# Tuning a minibinder against a bacterial glutamyl-tRNA amidotransferase

The binder covers a mostly helical surface of its target, a bacterial glutamyl-tRNA amidotransferase. Lysines, arginines and glutamates lie across this surface, mixed with small polar side chains and nonpolar patches of methionine, leucine and phenylalanine.

Target sequence, possibly a single domain of the protein: MALEDRLVEEMKQAMKSSDKLRLSTIRMIRTAVKNKEIEQRKPLDDEGIIRVIQGMVRKSEESVEQFKAGGRMDLVEKETKEIETMKSYLPQPLSREEVLKVIDQTIEETQATSLKDLGKVMKSLMPKLGGKVDGALVNQWVKERLSP

Starting minibinder, 87 residues long: GDDDDDDLANLSDEEAMRIIALAKRLIKIAAAIMKAAGKSYVSYDEFKKLMQALFKLYGDVSEKAFDNLLDDNAGYYYQTFMDALNQ

Structure prediction before any mutation:
């Protein structure tokens, strides 16, 4: 099922179940997609829609940090649920276990032993992951694995 | 309950998109105003009050539906505003 079709179907289900937060989130996604399609004068394919959603997730994650700093845990809780909804439309990322296995294999292949080898490991590792995991998160996990 | 006809669940797809489009336009105006005032930080509560004031000047949709939209996706709209403020 194309991602656009899934968004429409889940919007209809949210309307039927009166899930107001999910509905507003899906409508925000669909509007952002339509605005991007008008801007580029072409329909977005699944990858284009995924990029839109990823950008929205980044903005929302930034706001969570601001709300935490301001002591607004009520907004943190609500925003976290919105982020979960948006992420549910993204392709399933590799699990932490799956990524750690590839990290360990790459560390062995490159004979990396310490943090000075981080760049060598990342250069070999990132093509293997195919963009299915956040590069900053992967960097953090490799650092942890190379640290004593 | 109260004002159920103004909830996004009760709106047509077209009406909901109009409300979202208005919110994004007013965010640009709000950011321009605060930037001209020399501000680089505006609290969430100040952002909300500014958006409500701009809605009274420019809004052509239900105020309740507009407020519900902003509240339902508060972080996204607030961060969109903060990003525009600091461009």
């Amino acid at each position: 099922m194309a991602l656009e079709d899934r968004l429409v179907e889940e919007m209809k289900q949210a309307m039927k179940s009166s899930d107001k937060l999910r509905l507003s989130t899906i409508r925000m996604i669909r509007t952002a997609v339509k605005n991007k399609e008008i801007e580029q004068r072409k329909p977005l394919d699944d990858e284009g829609i995924i990029r839109v959603i990823q950008g929205m997730v980044r903005k929302s994650e930034e706001s969570v940090e601001q709300f935490k700093a301001g002591g607004r845990m009520d907004l943190v809780e609500k925003e976290t649920k919105e982020i979960e909804t948006m992420k549910s439309y993204l392709p399933q990322p590799l699990s932490r276990e799956e990524v750690l296995k590839v990290i360990d294999q790459t560390i062995e292949e490159t004979q990396a032993t310490s943090l000075k080898d981080l760049g060598k490991v990342m250069k070999s590792l990132m093509p293997k992951l195919g963009g299915k995991v956040d590069g900053a998160l992967v960097n953090q996990w490799v650092k942890e694995r190379l640290s004593p | 309950g109260d004002d159920d006809d103004d909830d996004l669940a009760n709106l047509s797809d077209e009406e909901a998109m109009r409300i979202i489009a208005l919110a994004k336009r007013l965010i640009k105006i709000a950011a321009a105003i605060m930037k001209a005032a020399g501000k680089s930080y505006v609290s969430y509560d100040e952002f909300k009050k500014l958006m409500q004031a701009l809605f009274k000047l420019y809004g052509d949709v239900s105020e309740k539906a507009f407020d519900n939209l902003l509240d339902d996706n508060a972080g996204y709209y607030y961060q969109t505003f903060m990003d525009a403020l600091n461009q």

None of these binders has been made or tested; all structures and binding effects are computed.

At the start, the binder's N-terminal loop and helix 1 meet the target between K20 and K34. Helix 2 touches target F67, R72 and L75, helix 3 meets target K78, and helix 4 lies across target M28, M56, K59 and their neighbours. Each design is built from and compared with the working design, the best one so far. Mutations always refer to the binder.

## Design 1

What does N73H do in the loop just before helix 4?

Result: Predicted affinity rises, and N73H is carried forward. The asparagine rests against target M28. Histidine keeps that contact, also fits against target S24, T25 and E82, and hydrogen-bonds to S24 and E82. Its ring offers both a flat packing face and polar nitrogens, which probably suit this mixed site between target helices.

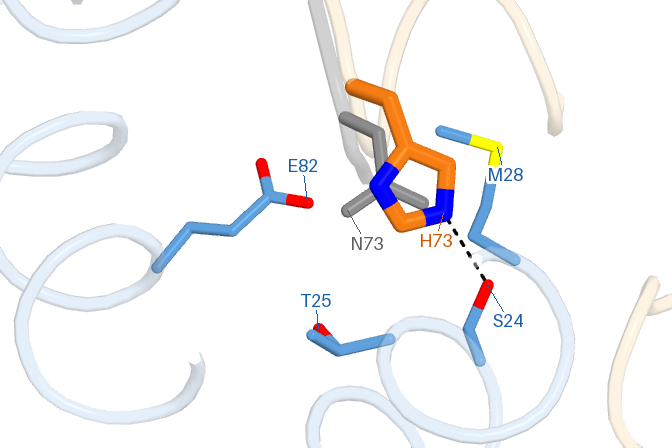
N73H, with the old side chain in gray, the new one in orange, and target S24, T25, M28 and E82 in blue. In every panel, a dashed line is a polar contact in that particular model; the text follows the consensus of the predictions, so the two can differ.

## Design 2

How does M82L, in helix 4, affect binding?

Result: The design underperforms in silico and is set aside. Methionine only grazes target Q66, and leucine makes no lasting contact. The binder also adopts a different pose, so the loss is hard to assign to that one marginal contact.

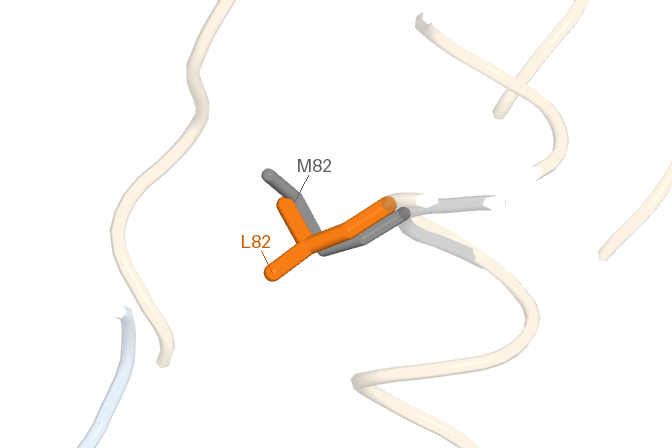
M82L, with the old binder laid onto the new pose and no target residue near enough to draw.

## Design 3

What follows from L11I/D13Y/I20L, spanning the N-terminal loop and helix 1?

Result: Computed binding goes down, so the working design stands. Position 11 loses its backbone hydrogen bond to target R27. D13 forms salt bridges with target R27, R30 and K34, whereas tyrosine finds no steady partner. At position 20, leucine still meets target T31 but gives up M28. Removing a negative charge beside a basic cluster is a plausible cause, although the three mutations are not tested separately.

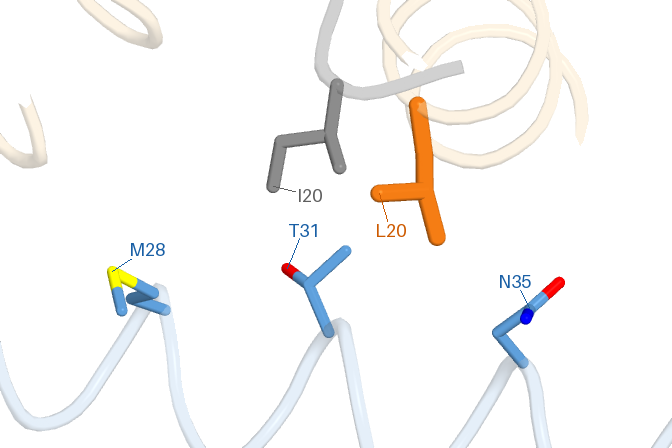
I20L beside target M28, T31 and N35.

## Design 4

How does A9E/M17E/A74P fare, with changes in the N-terminal loop, helix 1 and helix 4?

Result: It outperforms the working design in silico, and all three mutations are kept. Position 9 trades a contact with target L23 for packing against S18 and K20 and a hydrogen bond to S18. M17 touches target T31 and K34; glutamate keeps only K34 but adds a salt bridge to it. A74 merely brushes target F67 and E79, while proline settles against L75 and K78. Binder L8 stops packing against target R27.

The new charge pair may help, as may a rigid proline at the start of a helix, where it is usually well tolerated. The credit belongs to the set.

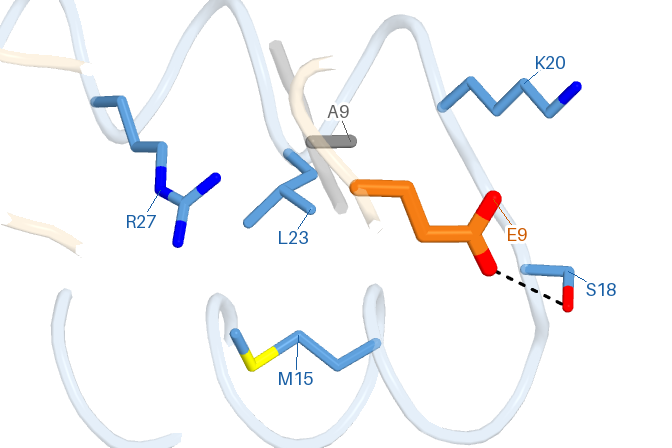
A9E near target S18, K20 and L23, with the old binder laid onto the new pose.

## Design 5

What happens when E9R reverses the charge at this loop position?

Result: Predicted affinity is about the same, and E9 stays. Arginine loses the glutamate's contacts with target S18 and K20 and forms no stable replacements. Those contacts therefore seem to add little, which suggests that the gain in design 4 owes more to M17E, A74P or both.

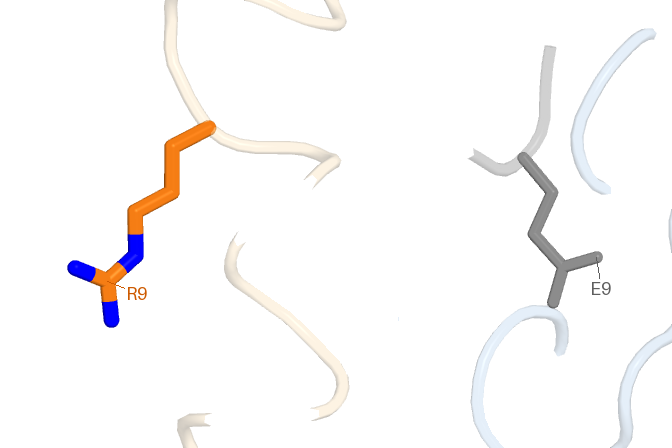
E9R, with the old binder superimposed on the new pose and no target residue within drawing range.

## Design 6

What is the effect of D72S, at the end of helix 3?

Result: This mutation is expected to reduce affinity and is dropped. In the working design, D72 lies against target L21. Serine only skims target L21, S24 and E82. The shorter side chain may fill the space less well. Losing the charge could also matter near target K78, the aspartate's salt-bridge partner in the starting design.

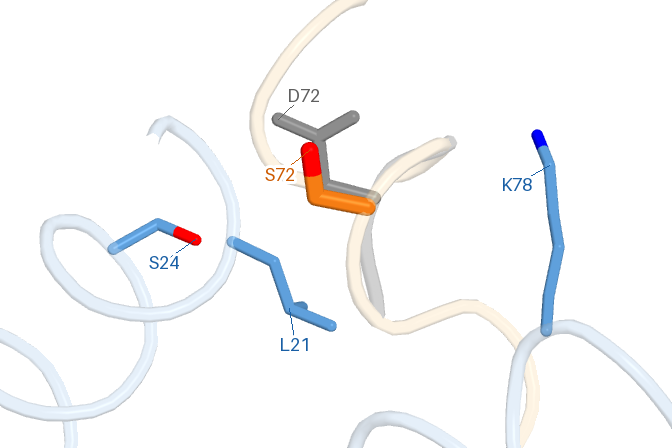
D72S with target L21, S24 and K78.

## Design 7

How does helix 4 respond when Y76L exchanges an aromatic side chain for an aliphatic one?

Result: Predicted affinity falls, and Y76 is retained. Tyrosine spans target M28, M56 and K59 while its backbone hydrogen-bonds to target E79. Leucine preserves the backbone bond and the methionine contacts but no longer reaches K59. Hydrophobicity alone appears insufficient: the longer, flatter ring can probably also cover the nonpolar stem of the lysine.

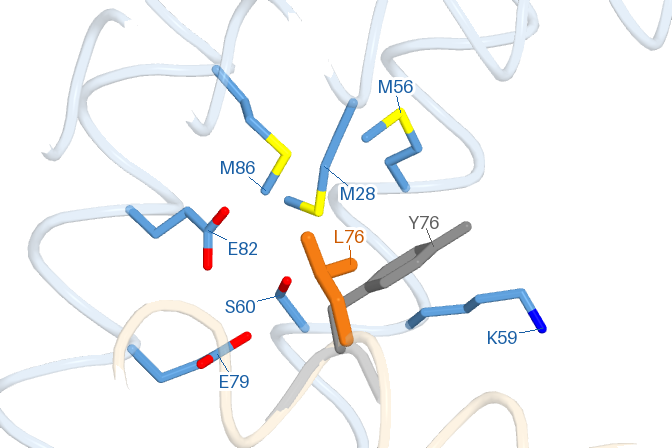
Y76L among target residues including M28, M56, K59 and E79.

## Design 8

What does K24F/Y76N/Y78M do across helices 1 and 4?

Result: Predicted affinity is far lower, and none of the mutations is kept. Position 24 hardly reaches target N35 as either residue. Asparagine at 76 retains target M28 and hydrogen-bonds to S60, but loses M56, K59 and the backbone bond to E79. Methionine at 78 loses the tyrosine's contact with target F67.

Elsewhere, binder D13 gains target M11, binder E17 pairs with target R30, binder D72 shifts from target L21 to S24, and binder L69 leaves target M28. Stripping two aromatic rings from helix 4 is the likeliest cause of the drop, consistent with design 7, though each mutation's share is unknown.

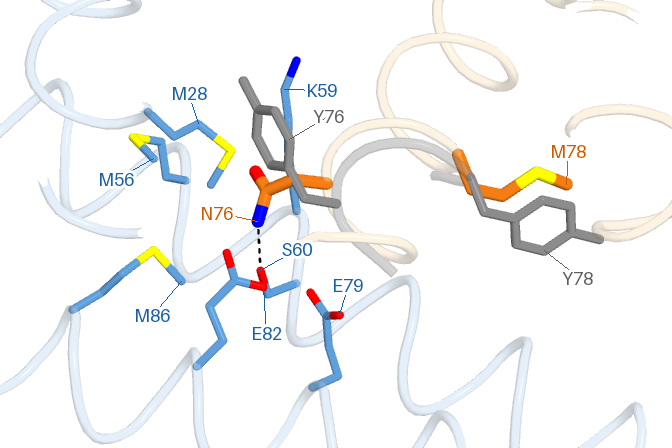
Y76N and Y78M with target residues including M28, M56, K59, S60 and E79.

## Design 9

What comes of placing an amide on helix 1 with A21N?

Result: Computed binding goes up, and N21 joins the working design. Alanine has no steady contact, whereas asparagine hydrogen-bonds to target N35. Binder D13 also gains packing against target M11. Amides can both donate and accept hydrogen bonds, so the pairing of the two asparagines plausibly accounts for the gain.

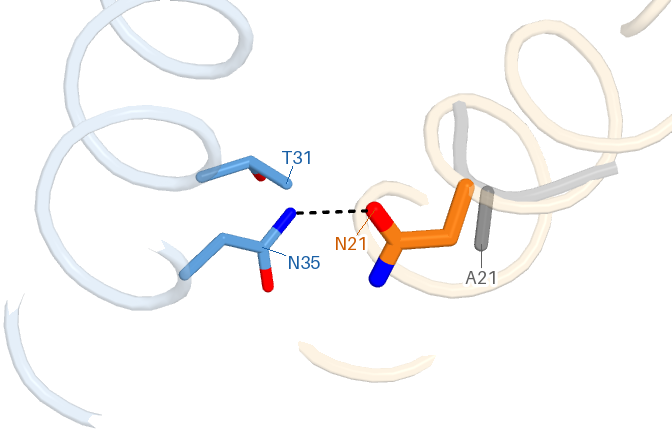
A21N beside target T31 and N35.

## Design 10

How does M82L behave in the present working design?

Result: Predicted affinity is essentially unchanged, so M82 remains. Leucine now packs against target Q66, which methionine only brushes, yet the closer contact brings no evident benefit. The same mutation underperforms in silico in design 2, suggesting that its effect depends on the surrounding sequence and pose.

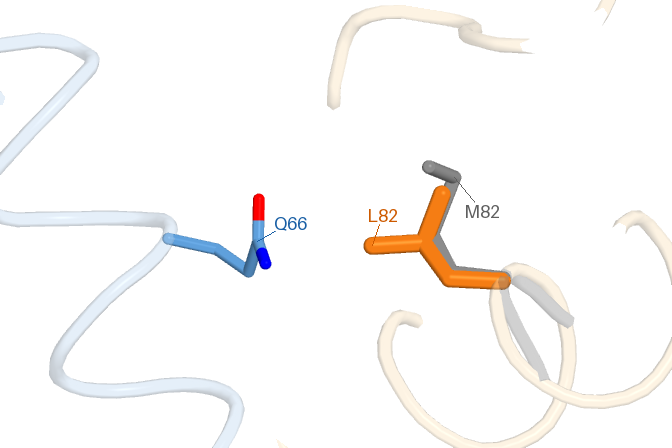
M82L next to target Q66.

## Design 11

What happens when N21S puts a smaller polar side chain on helix 1?

Result: Predicted affinity is lower, and N21 stays. The hydrogen bond to target N35 disappears, as does the contact between binder D13 and target M11. Serine can form hydrogen bonds, but like alanine it is probably too short to reach this partner.

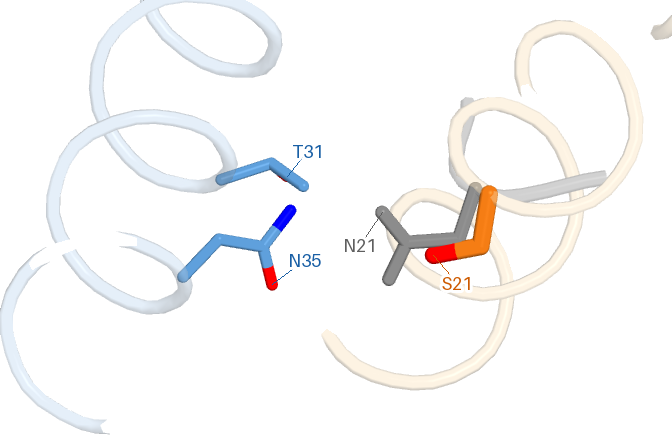
N21S with target T31 and N35.

## Design 12

What does removing a hydroxyl from helix 4 with Y77F do?

Result: Computed binding holds about level, and the working design keeps Y77. Either ring lies against target M28. Binder Q79 gains a hydrogen bond to target E62, while binder L69 loses touch with target M28. The ring seems to supply the contact at position 77, leaving the hydroxyl dispensable.

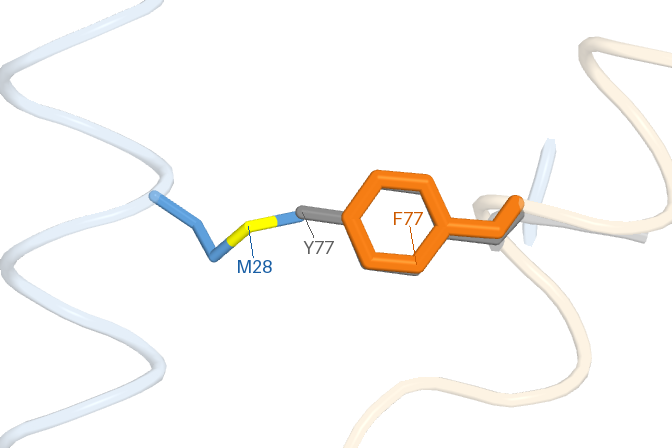
Y77F against target M28.

## Design 13

How does K39A, in the loop before helix 2, affect binding?

Result: The two designs perform alike in silico, and K39 is left in place. Neither lysine nor alanine makes a lasting contact with the target, which probably explains why trimming this side chain matters so little.

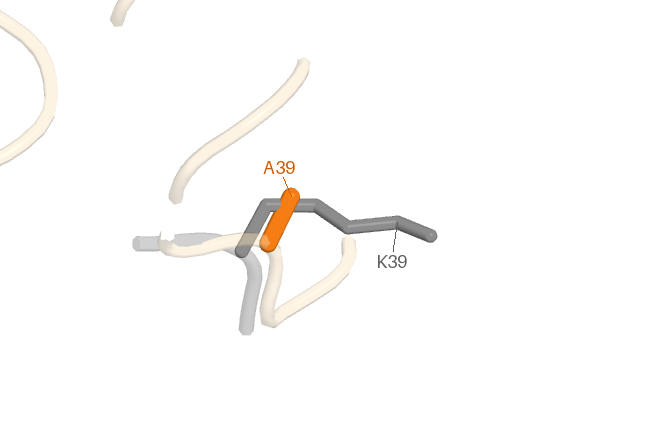
K39A, with no target residue close enough to show.

## Design 14

What follows from D71L/G75W/Q79R, in helices 3 and 4?

Result: The combination is expected to reduce affinity sharply and is discarded. Position 71 keeps its backbone hydrogen bond to target K78. Tryptophan at 75 presses against target S60, K78, E79 and E82 and hydrogen-bonds to E82, but the backbone bonds from binder positions 75 and 76 to target E79 both vanish. Arginine at 79 forms a salt bridge with target E62 and still bonds to Q66, yet loses packing against K59 and S63 and the bond to the S63 backbone. Binder D13 also leaves target M11.

One reading is that glycine lets helix 4 approach target E79 closely and tryptophan props it away, although the other mutations may share the blame. New contacts need not repay the ones they displace.

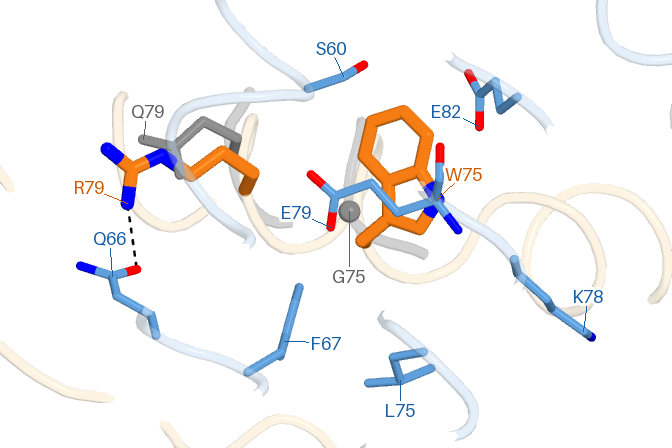
G75W and Q79R with target residues including S60, Q66, K78, E79 and E82.

## Design 15

What is the effect of Y41H, in the loop leading into helix 2?

Result: Predicted affinity scarcely moves, and Y41 is retained. Tyrosine has no steady target contact, and histidine only grazes target Q66. The position appears too peripheral for this exchange to matter.

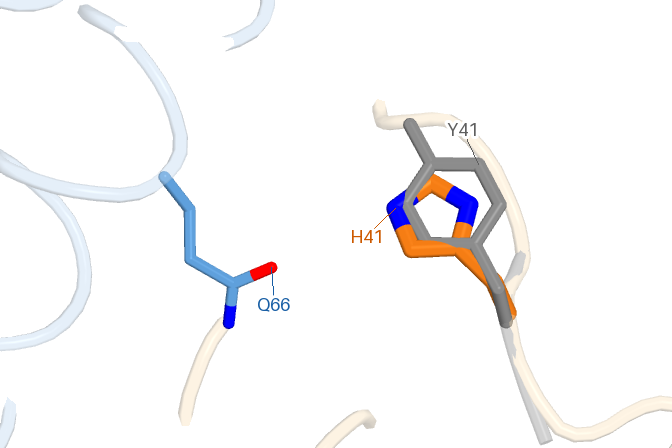
Y41H near target Q66.

## Design 16

How does L8F fare in the N-terminal loop?

Result: Computed binding is much the same, so L8 stays. Both residues rest against target S24 and make a backbone hydrogen bond to target R27. Phenylalanine adds packing against R27 without a clear predicted benefit, perhaps because leucine already provides the useful interactions.

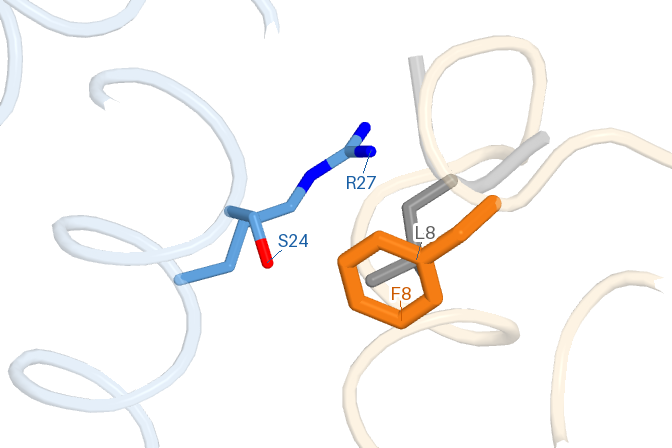
L8F beside target S24 and R27.

## The final design and what the target favors

The best design overall is design 9, which carries A9E/M17E/A21N/N73H/A74P. Its predicted affinity is far higher than that of the starting binder, and its interface is modelled with confidence.

Final sequence: GDDDDDDLENLSDEEAERIINLAKRLIKIAAAIMKAAGKSYVSYDEFKKLMQALFKLYGDVSEKAFDNLLDDHPGYYYQTFMDALNQ

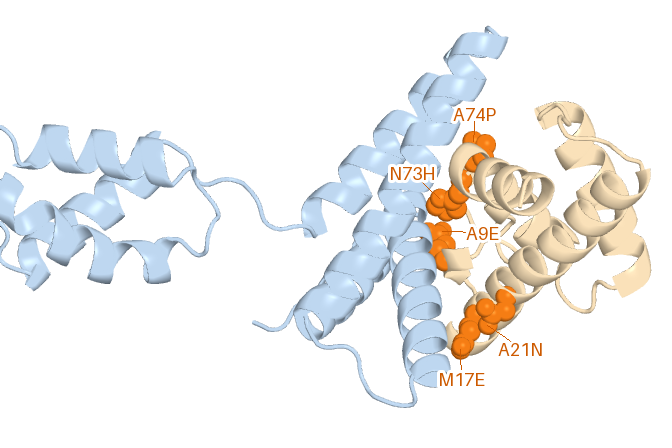
The whole final complex, with the target in pale blue, the binder in pale orange and the side chains that differ from the start as orange spheres.

The predictions favor a binder that surrounds target M28 and ties into the polar residues nearby. Histidine at binder position 73 has direct support, bridging target S24 and E82. Helix 4 does well with tyrosine at 76, either tyrosine or phenylalanine at 77, and, on the evidence of combined mutations only, P74, G75, Y78 and Q79. Just before these, aspartate is preferred to serine at 72.

Along helix 1, asparagine at 21 is favored for reaching target N35. Acidic residues at 13 and 17 complement target R27, R30 and K34, and binder I20 covers target M28 and T31, though none of these three is tested alone. Binder Y44 and D45 meet target F67, L75 and R72 but are never varied.

The predictions argue against shortening the side chains at 21, 72 and 76, and more tentatively against adding bulk at 75 or removing the charge at 13. The individual exchanges at loop positions 8, 9, 39 and 41 make little computed difference, and leucine at 82 offers no predicted advantage.